The target is an IclR-ED domain-containing protein from Cytophagales.

Target sequence: MSDVVLIAEPYGSMLFAPEVPCLIVQWHGFARSVELRSLLDRGLALYEAKTRQCKPLGWLADTRQLGAVRAETQQWLKDDWNPRAAAAGIRHVSLVVPETVFGQISVGTYSANAAAAEAYCLTSSQHHTLDVAKAWLREQLQQKK

Starting binder: SPSIRLALKLAGFDEKSAIKLLKKERARSARKSPGMSKEDREDMLDTMAEVISDTPEQEAVLRRILRRLAQ

The predicted pose of the binder on its target:
Amino acid sequence: MSDVVLIAEPYGSMLFAPEVPCLIVQWHGFARSVELRSLLDRGLALYEAKTRQCKPLGWLADTRQLGAVRAETQQWLKDDWNPRAAAAGIRHVSLVVPETVFGQISVGTYSANAAAAEAYCLTSSQHHTLDVAKAWLREQLQQKK
Amino acid sequence: SPSIRLALKLAGFDEKSAIKLLKKERARSARKSPGMSKEDREDMLDTMAEVISDTPEQEAVLRRILRRLAQ
């Protein structure tokens, strides 16, 4: 089955991958802080709606093309988006390794912040390809929690 | 080969190497985001400097260099 495009913006897209199943946020280069936050908020709203139809449902970030992410945006992810994502039912964030060093550092910061969080539980795992990231996430969703 | 993070830190000790690396990444990012305004490109460059810097002094130097290259 092909991935279904739910949102398409120049800086990023939201897809649904029925074979996992998961939502995918797919970045298309540098996204301004407002654009990044908007797409993630819209994606989380779609996640919440979709989990009423499809459980379990995963979250995958295709960060291959992700650019640098500002410290203030990292703080927002840590303090605002991640807690809301965990409350919505996201437990595992599957990531595809960024191609650029700026993306790699930014994903590393996100992952470290999520791992250190005490108020919520979100685990993440980085993978070299989209297919491996999907396979890992599918396995996590099939395990008894 | 050394990690990409280590390579950037080594380039940060050498201004010429850091400029070369940042030019490469700026060109790559601009290609993937066509139609980006001048203000958005400067935002991107400032963000790049912030992300790879270990100290405020390194960030200030890199930001200054990148703004010159954007002119």
């Amino acid at each position: 089955m092909s991935d279904v495009v739910l949102i398409a913006e120049p800086y990023g897209s939201m897809l649904f991958a029925p074979e996992v199943p998961c939502l995918i946020v797919q970045w298309h280069g540098f996204a301004r802080s407002v654009e990044l936050r908007s797409l993630l908020d819209r994606g989380l709203a779609l996640y919440e709606a979709k989990t009423r139809q499809c459980k379990p449902l995963g979250w995958l970030a295709d960060t291959r093309q992700l650019g640098a992410v500002r410290a203030e945006t990292q703080q927002w992810l840590k303090d605002d988006w991640n807690p809301r994502a965990a409350a919505a039912g996201i437990r595992h964030v599957s990531l595809v390794v960024p191609e650029t060093v700026f993306g790699q550092i930014s994903v590393g910061t996100y992952s470290a912040n999520a791992a250190a969080a005490e108020a919520y539980c979100l685990t993440s795992s980085q993978h070299h390809t989209l297919d491996v990231a999907k396979a890992w996430l599918r396995e996590q969703l099939q395990q008894k929690k | 080969s050394p990690s990409i993070r280590l390579a950037l830190k080594l380039a940060g000790f050498d201004e010429k190497s850091a400029i070369k690396l940042l030019k490469k990444e700026r060109a790559r990012s601009a290609r993937k985001s066509p139609g980006m305004s001048k203000e958005d490109r400067e935002d991107m460059l400032d963000t790049m400097a912030e992300v790879i810097s270990d100290t405020p002094e390194q960030e200030a130097v890199l930001r200054r260099i990148l703004r010159r290259l954007a002119q």

Every structure and outcome here reflects a computer model's view of the interface, not a laboratory measurement.

## Candidate 1: E25N/S33Y

With E25N/S33Y, the binder scored about level with the starting design, which was kept. E25 in helix 2 had rested against target F102, and loop residue S33 had grazed target H28 and F30. Neither replacement made a steady contact, suggesting that those touches were dispensable here.

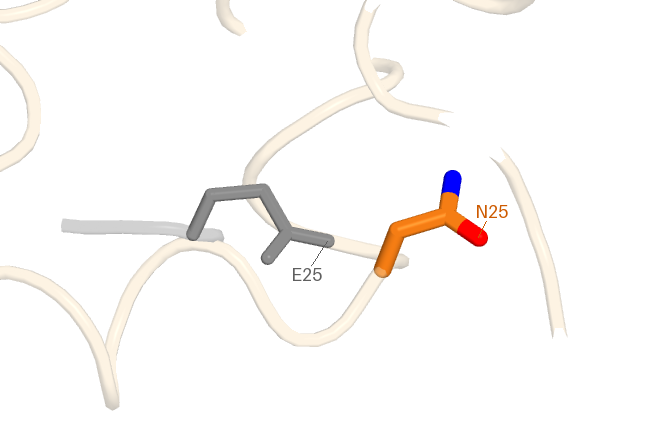
E25N, with the old binder laid onto the new pose: old side chains are gray, new ones orange and target residues blue, though none is near enough to appear here. Only one of the repeated predictions is pictured each time, with dashes for its possible hydrogen bonds; some don't hold up in repeat predictions, and the text doesn't count them.

## Candidate 2: M48F/E50S

The predicted effect of M48F/E50S, both in helix 3, was strongly negative. M48 had packed against target F102, while E50 had hydrogen-bonded to the backbone of target A71. The variant could not be placed reliably, so crowding by the rigid ring and loss of that bond are only possible explanations.

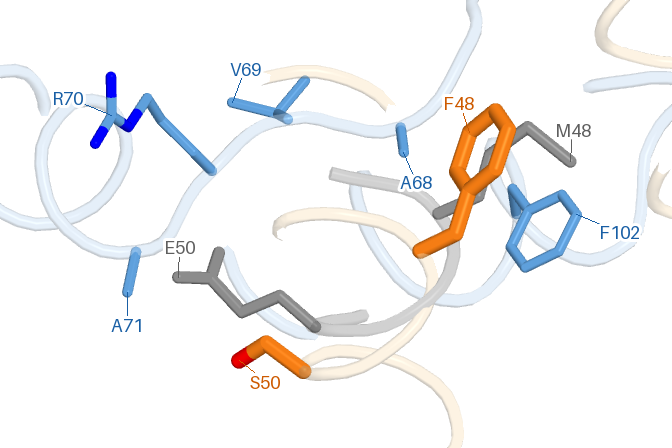
M48F/E50S with target A68, V69, R70, A71 and F102.

## Candidate 3: D40N/E50R

D40N/E50R was far inferior by the score. It neutralized the helix 3 aspartate that formed a salt bridge with target R32 and reversed the charge beside target A71. No dependable pose emerged, but a more positive helix may be a poor match for target R32 and R70.

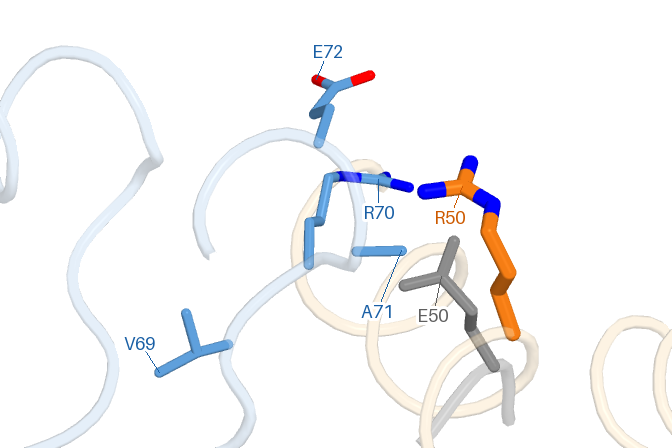
E50R laid onto the earlier pose, with target V69, R70, A71 and E72.

## Candidate 4: K32Q/V51Q

K32Q/V51Q had a positive predicted effect and became the best design so far. In helix 2, Q32 hydrogen-bonded to target Q65, as lysine had. In helix 3, Q51 retained valine's packing against target A68 and I105, reached F102, and added hydrogen bonds to the F102 backbone and S106. Glutamine's longer reach and amide tip probably explain the gain, although neither substitution was tested alone.

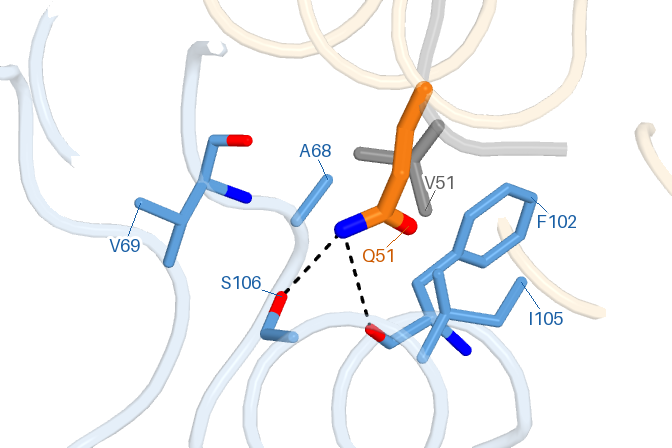
V51Q with target A68, V69, F102, I105 and S106.

## Candidate 5: E25S/R28H/D43T/M44L

By the score, E25S/R28H/D43T/M44L was far inferior to candidate 4. H28 in helix 2 lacked arginine's salt bridge to target E99 and hydrogen bond to Q65, and binder Q32 also let go of Q65. T43 in helix 3 gave up a salt bridge to target R70. All four positions still packed against the target, so the combined loss of polar links is a plausible cause.

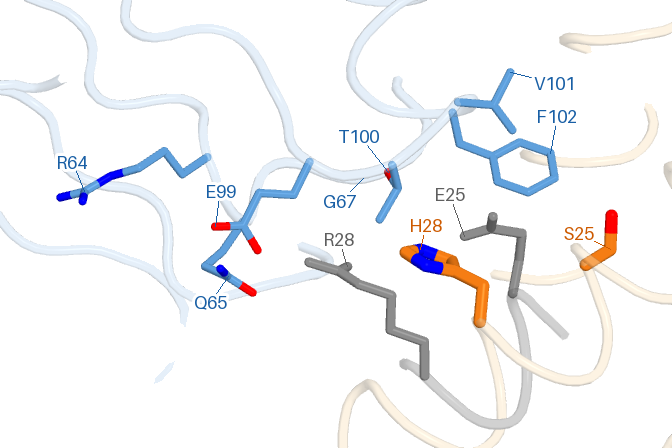
R28H and E25S near target Q65, E99, T100 and F102.

## Candidate 6: A7L/D43V

A7L/D43V made no clear difference, and candidate 4 stayed. Position 7 in helix 1 had no steady target contact either way. V43 lay against target F30 and R32 but could not pair with R70, which formed a salt bridge with binder E50 instead. That handover may have cushioned the loss.

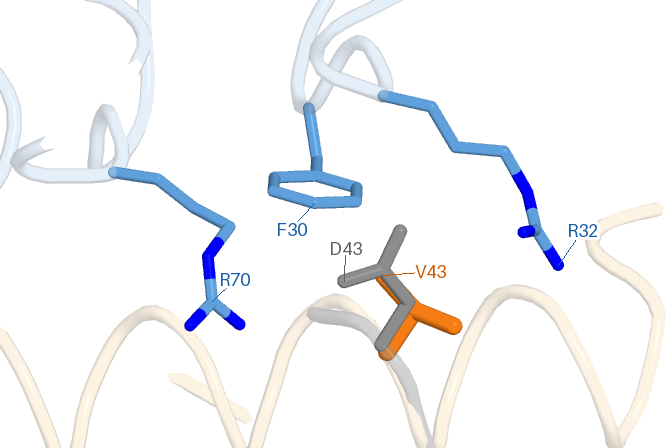
D43V with target F30, R32 and R70.

## Candidate 7: Q51W/I52V

For Q51W/I52V, the predicted effect was sharply negative, and the binder's placement became uncertain. Tryptophan is much bulkier than glutamine and may not fit between target A68, F102 and I105. Valine also shortened a neighboring side chain that had leaned on target F102.

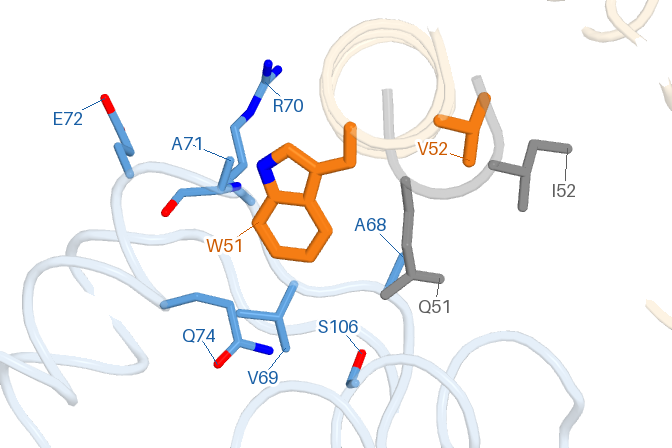
Q51W/I52V laid onto the earlier pose, near target A68, V69, R70 and S106.

## Candidate 8: S3A/R26K/M48L/Q51V

S3A/R26K/M48L/Q51V came out far inferior by the score, with no trustworthy pose. Binder S3 and R26 had made no steady target contact, so suspicion falls on helix 3. There, valine could not supply glutamine's hydrogen bonds, and branched leucine replaced the flexible methionine beside target F102.

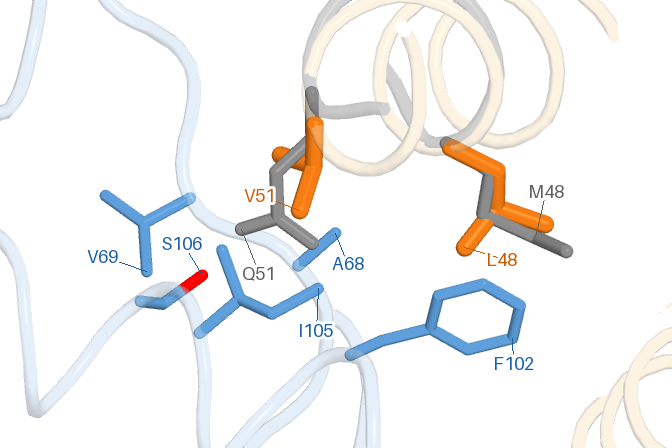
Q51V and M48L with target A68, V69, F102, I105 and S106.

## Candidate 9: S33N/D40S

S33N/D40S was superior to candidate 4 by the score, and both substitutions were carried forward. D40 had formed a salt bridge with target R32 but also sat near the negatively charged target E35. Neutral S40 only brushed target F30 and R32, while N33 lightly touched target P10. Relief of charge repulsion may have outweighed the lost bridge, though the loop substitution could also have contributed.

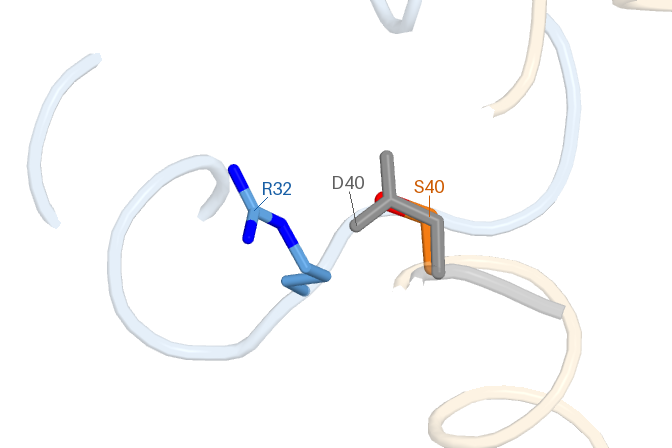
D40S with target R32.

## Candidate 10: L21Q/N33H/S40G/Q51R

L21Q/N33H/S40G/Q51R had a large negative predicted effect relative to candidate 9. It made the helix 2 leucine beside target F102 polar, altered two light contacts, and put a long, charged side chain into Q51's partly hydrophobic site. Without a reliable pose, the cause remained unresolved.

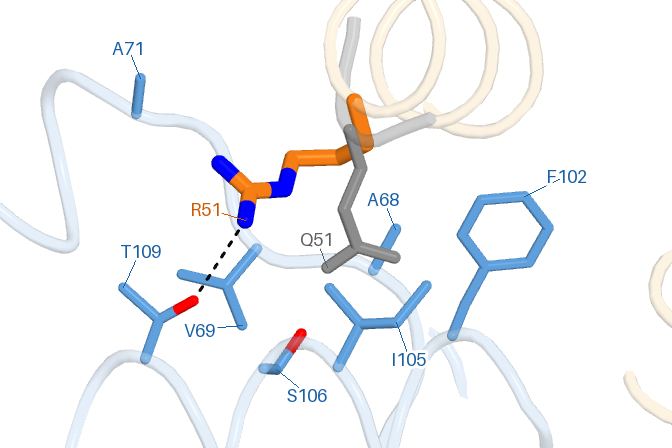
Q51R near target A68, F102, I105 and S106.

## Candidate 11: Q32K/S40D/M48A/Q51V

The score was essentially unchanged by Q32K/S40D/M48A/Q51V, leaving candidate 9 the best design so far. Three substitutions restored starting residues, and hydrogen bonds from positions 32 and 51 to target Q65, F102 and S106 disappeared. Small A48 still reached target F102. Holding level despite those losses hints that less bulk at position 48 was helpful.

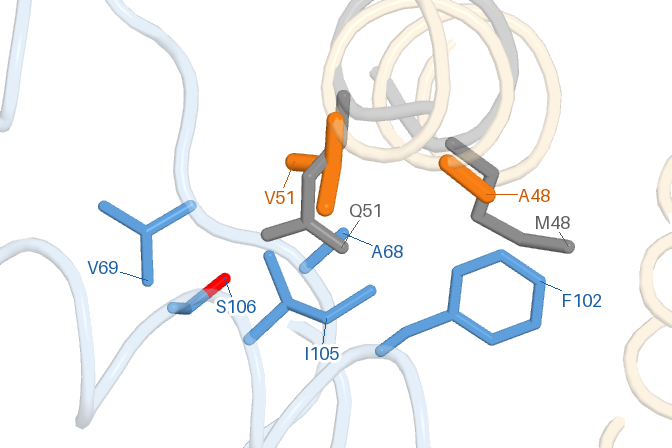
Q51V and M48A with target A68, V69, F102, I105 and S106.

## Candidate 12: E25D/M48L

E25D/M48L was inferior by the score. Both positions packed against target F102 before and after, so the contacts did not explain the decline. Even substitutions that preserve charge or hydrophobic character can carry a cost.

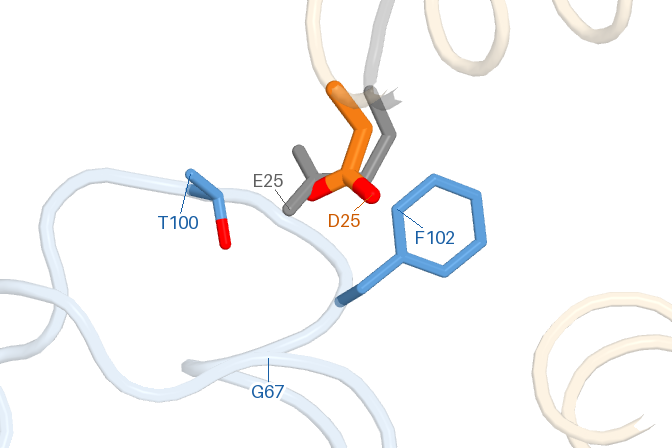
E25D with target G67, T100 and F102.

## Candidate 13: L22M/Q51K

The predicted effect of L22M/Q51K was heavily negative, and no convincing pose was found. L22 in helix 2 had only skimmed target F102, making position 51 the likelier cause. Lysine brings a charge to that site and, unlike glutamine, cannot accept a hydrogen bond with its charged tip.

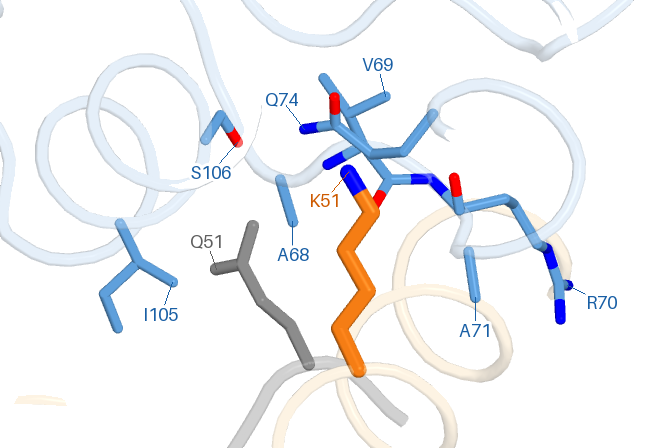
Q51K laid onto the earlier pose, near target A68, I105 and S106.

## Candidate 14: S1Y/M44T

S1Y/M44T was far inferior to candidate 9 by the score. The binder's first residue still made no steady target contact, and T44 met target F30 as methionine had. The contacts offered no clear reason, though threonine is more polar and less comfortable in a helix.

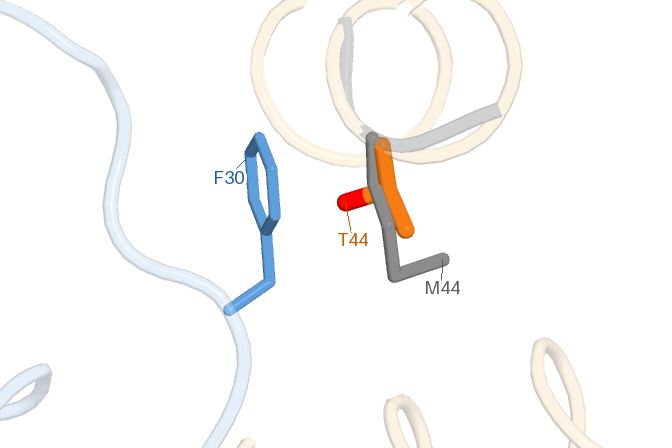
M44T with target F30.

## Candidate 15: E25K/D43S

E25K/D43S produced a strongly negative predicted effect and left the pose in doubt. E25 had lain against target F102, while D43 had touched target F30 and R32 and paired with R70. Losing that pairing was tolerated in candidate 6, so serine's smaller packing surface or the overall shift toward positive charge may have mattered more.

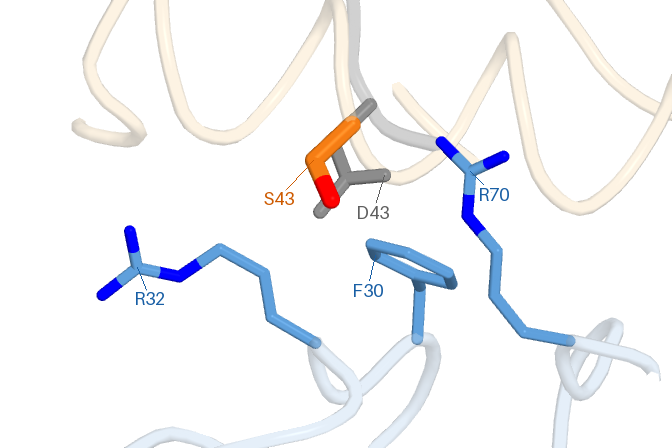
D43S laid onto the earlier pose, with target F30, R32 and R70.

## Candidate 16: S3P/D43E/M44L/M48G

With S3P/D43E/M44L/M48G, the predicted effect was positive, making this the best design so far. The longer E43 traded aspartate's salt bridge to target R70 for one to R32, and hydrogen-bonded to the backbone of target S33. L44 stayed against target F30, G48 just grazed target A68 and F102, and P3 made no steady contact.

Elsewhere, binder S29 gained a hydrogen bond to the backbone of target F30, while Q32 and N33 settled against target G29 and P10, respectively. Removing the side chain at 48 may have let the helices seat better, but no single substitution can be credited.

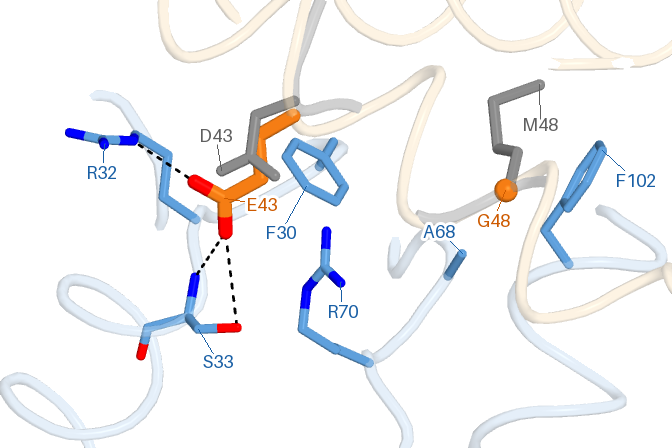
D43E and M48G with target F30, R32, S33, A68, R70 and F102.

## Candidate 17: P2L/L66M

P2L/L66M was roughly neutral by the score and was not adopted. Neither position, in helices 1 and 4 respectively, made steady target contact before or after, which fits the lack of change.

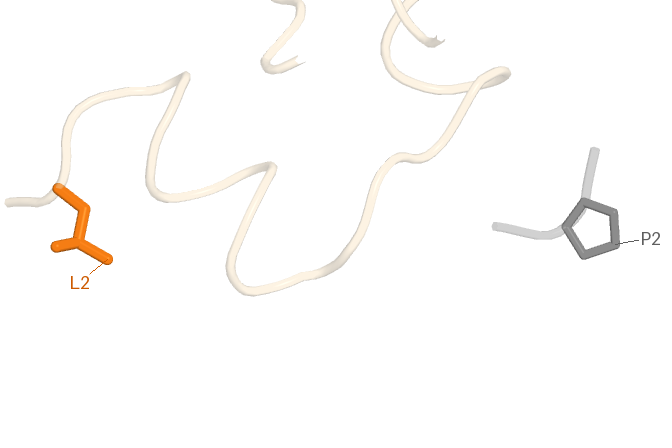
P2L with the old binder laid onto the new pose and no target residue close enough to draw.

## The best design overall

Candidate 16 finished on top, far superior to the start by the score and with a confidently predicted interface. It carried S3P/K32Q/S33N/D40S/D43E/M44L/M48G/V51Q, accumulated through candidates 4, 9 and 16.

Final binder: SPPIRLALKLAGFDEKSAIKLLKKERARSARQNPGMSKESREELLDTGAEQISDTPEQEAVLRRILRRLAQ

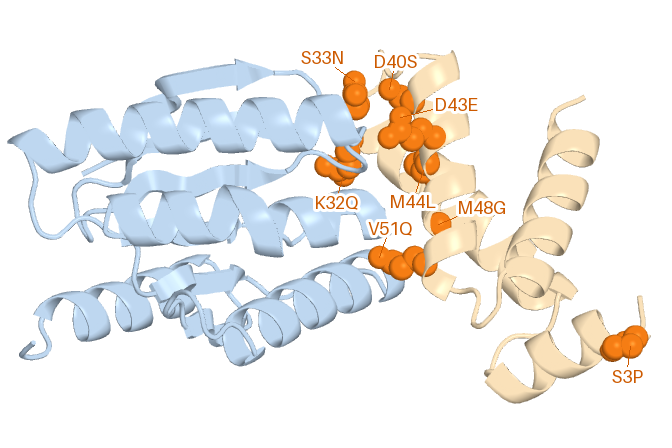
The final complex, with the target pale blue, the binder pale orange and side chains that differ from the start as orange spheres.

## What this target wants

The predictions favored an interface built from binder helices 2 and 3 around two target phenylalanines. Binder L21, L22, E25, Q51 and I52 surrounded F102, while E43, L44 and T47 covered F30. At position 44, hydrophobic methionine or leucine appeared preferable to threonine.

Polar links framed this packing. The favored design used glutamine at 51 to bond with target S106 and the F102 backbone, arginine at 28 to hold target Q65, and glutamates at 43 and 50 to pair with target R32 and R70. It also had a small neutral residue at 40 and minimal bulk at 48.

The predictions disfavored candidates with tryptophan or a positive charge at 51, phenylalanine or leucine at 48, or a replacement for E50. Because substitutions always came in groups, each of these preferences remains an inference.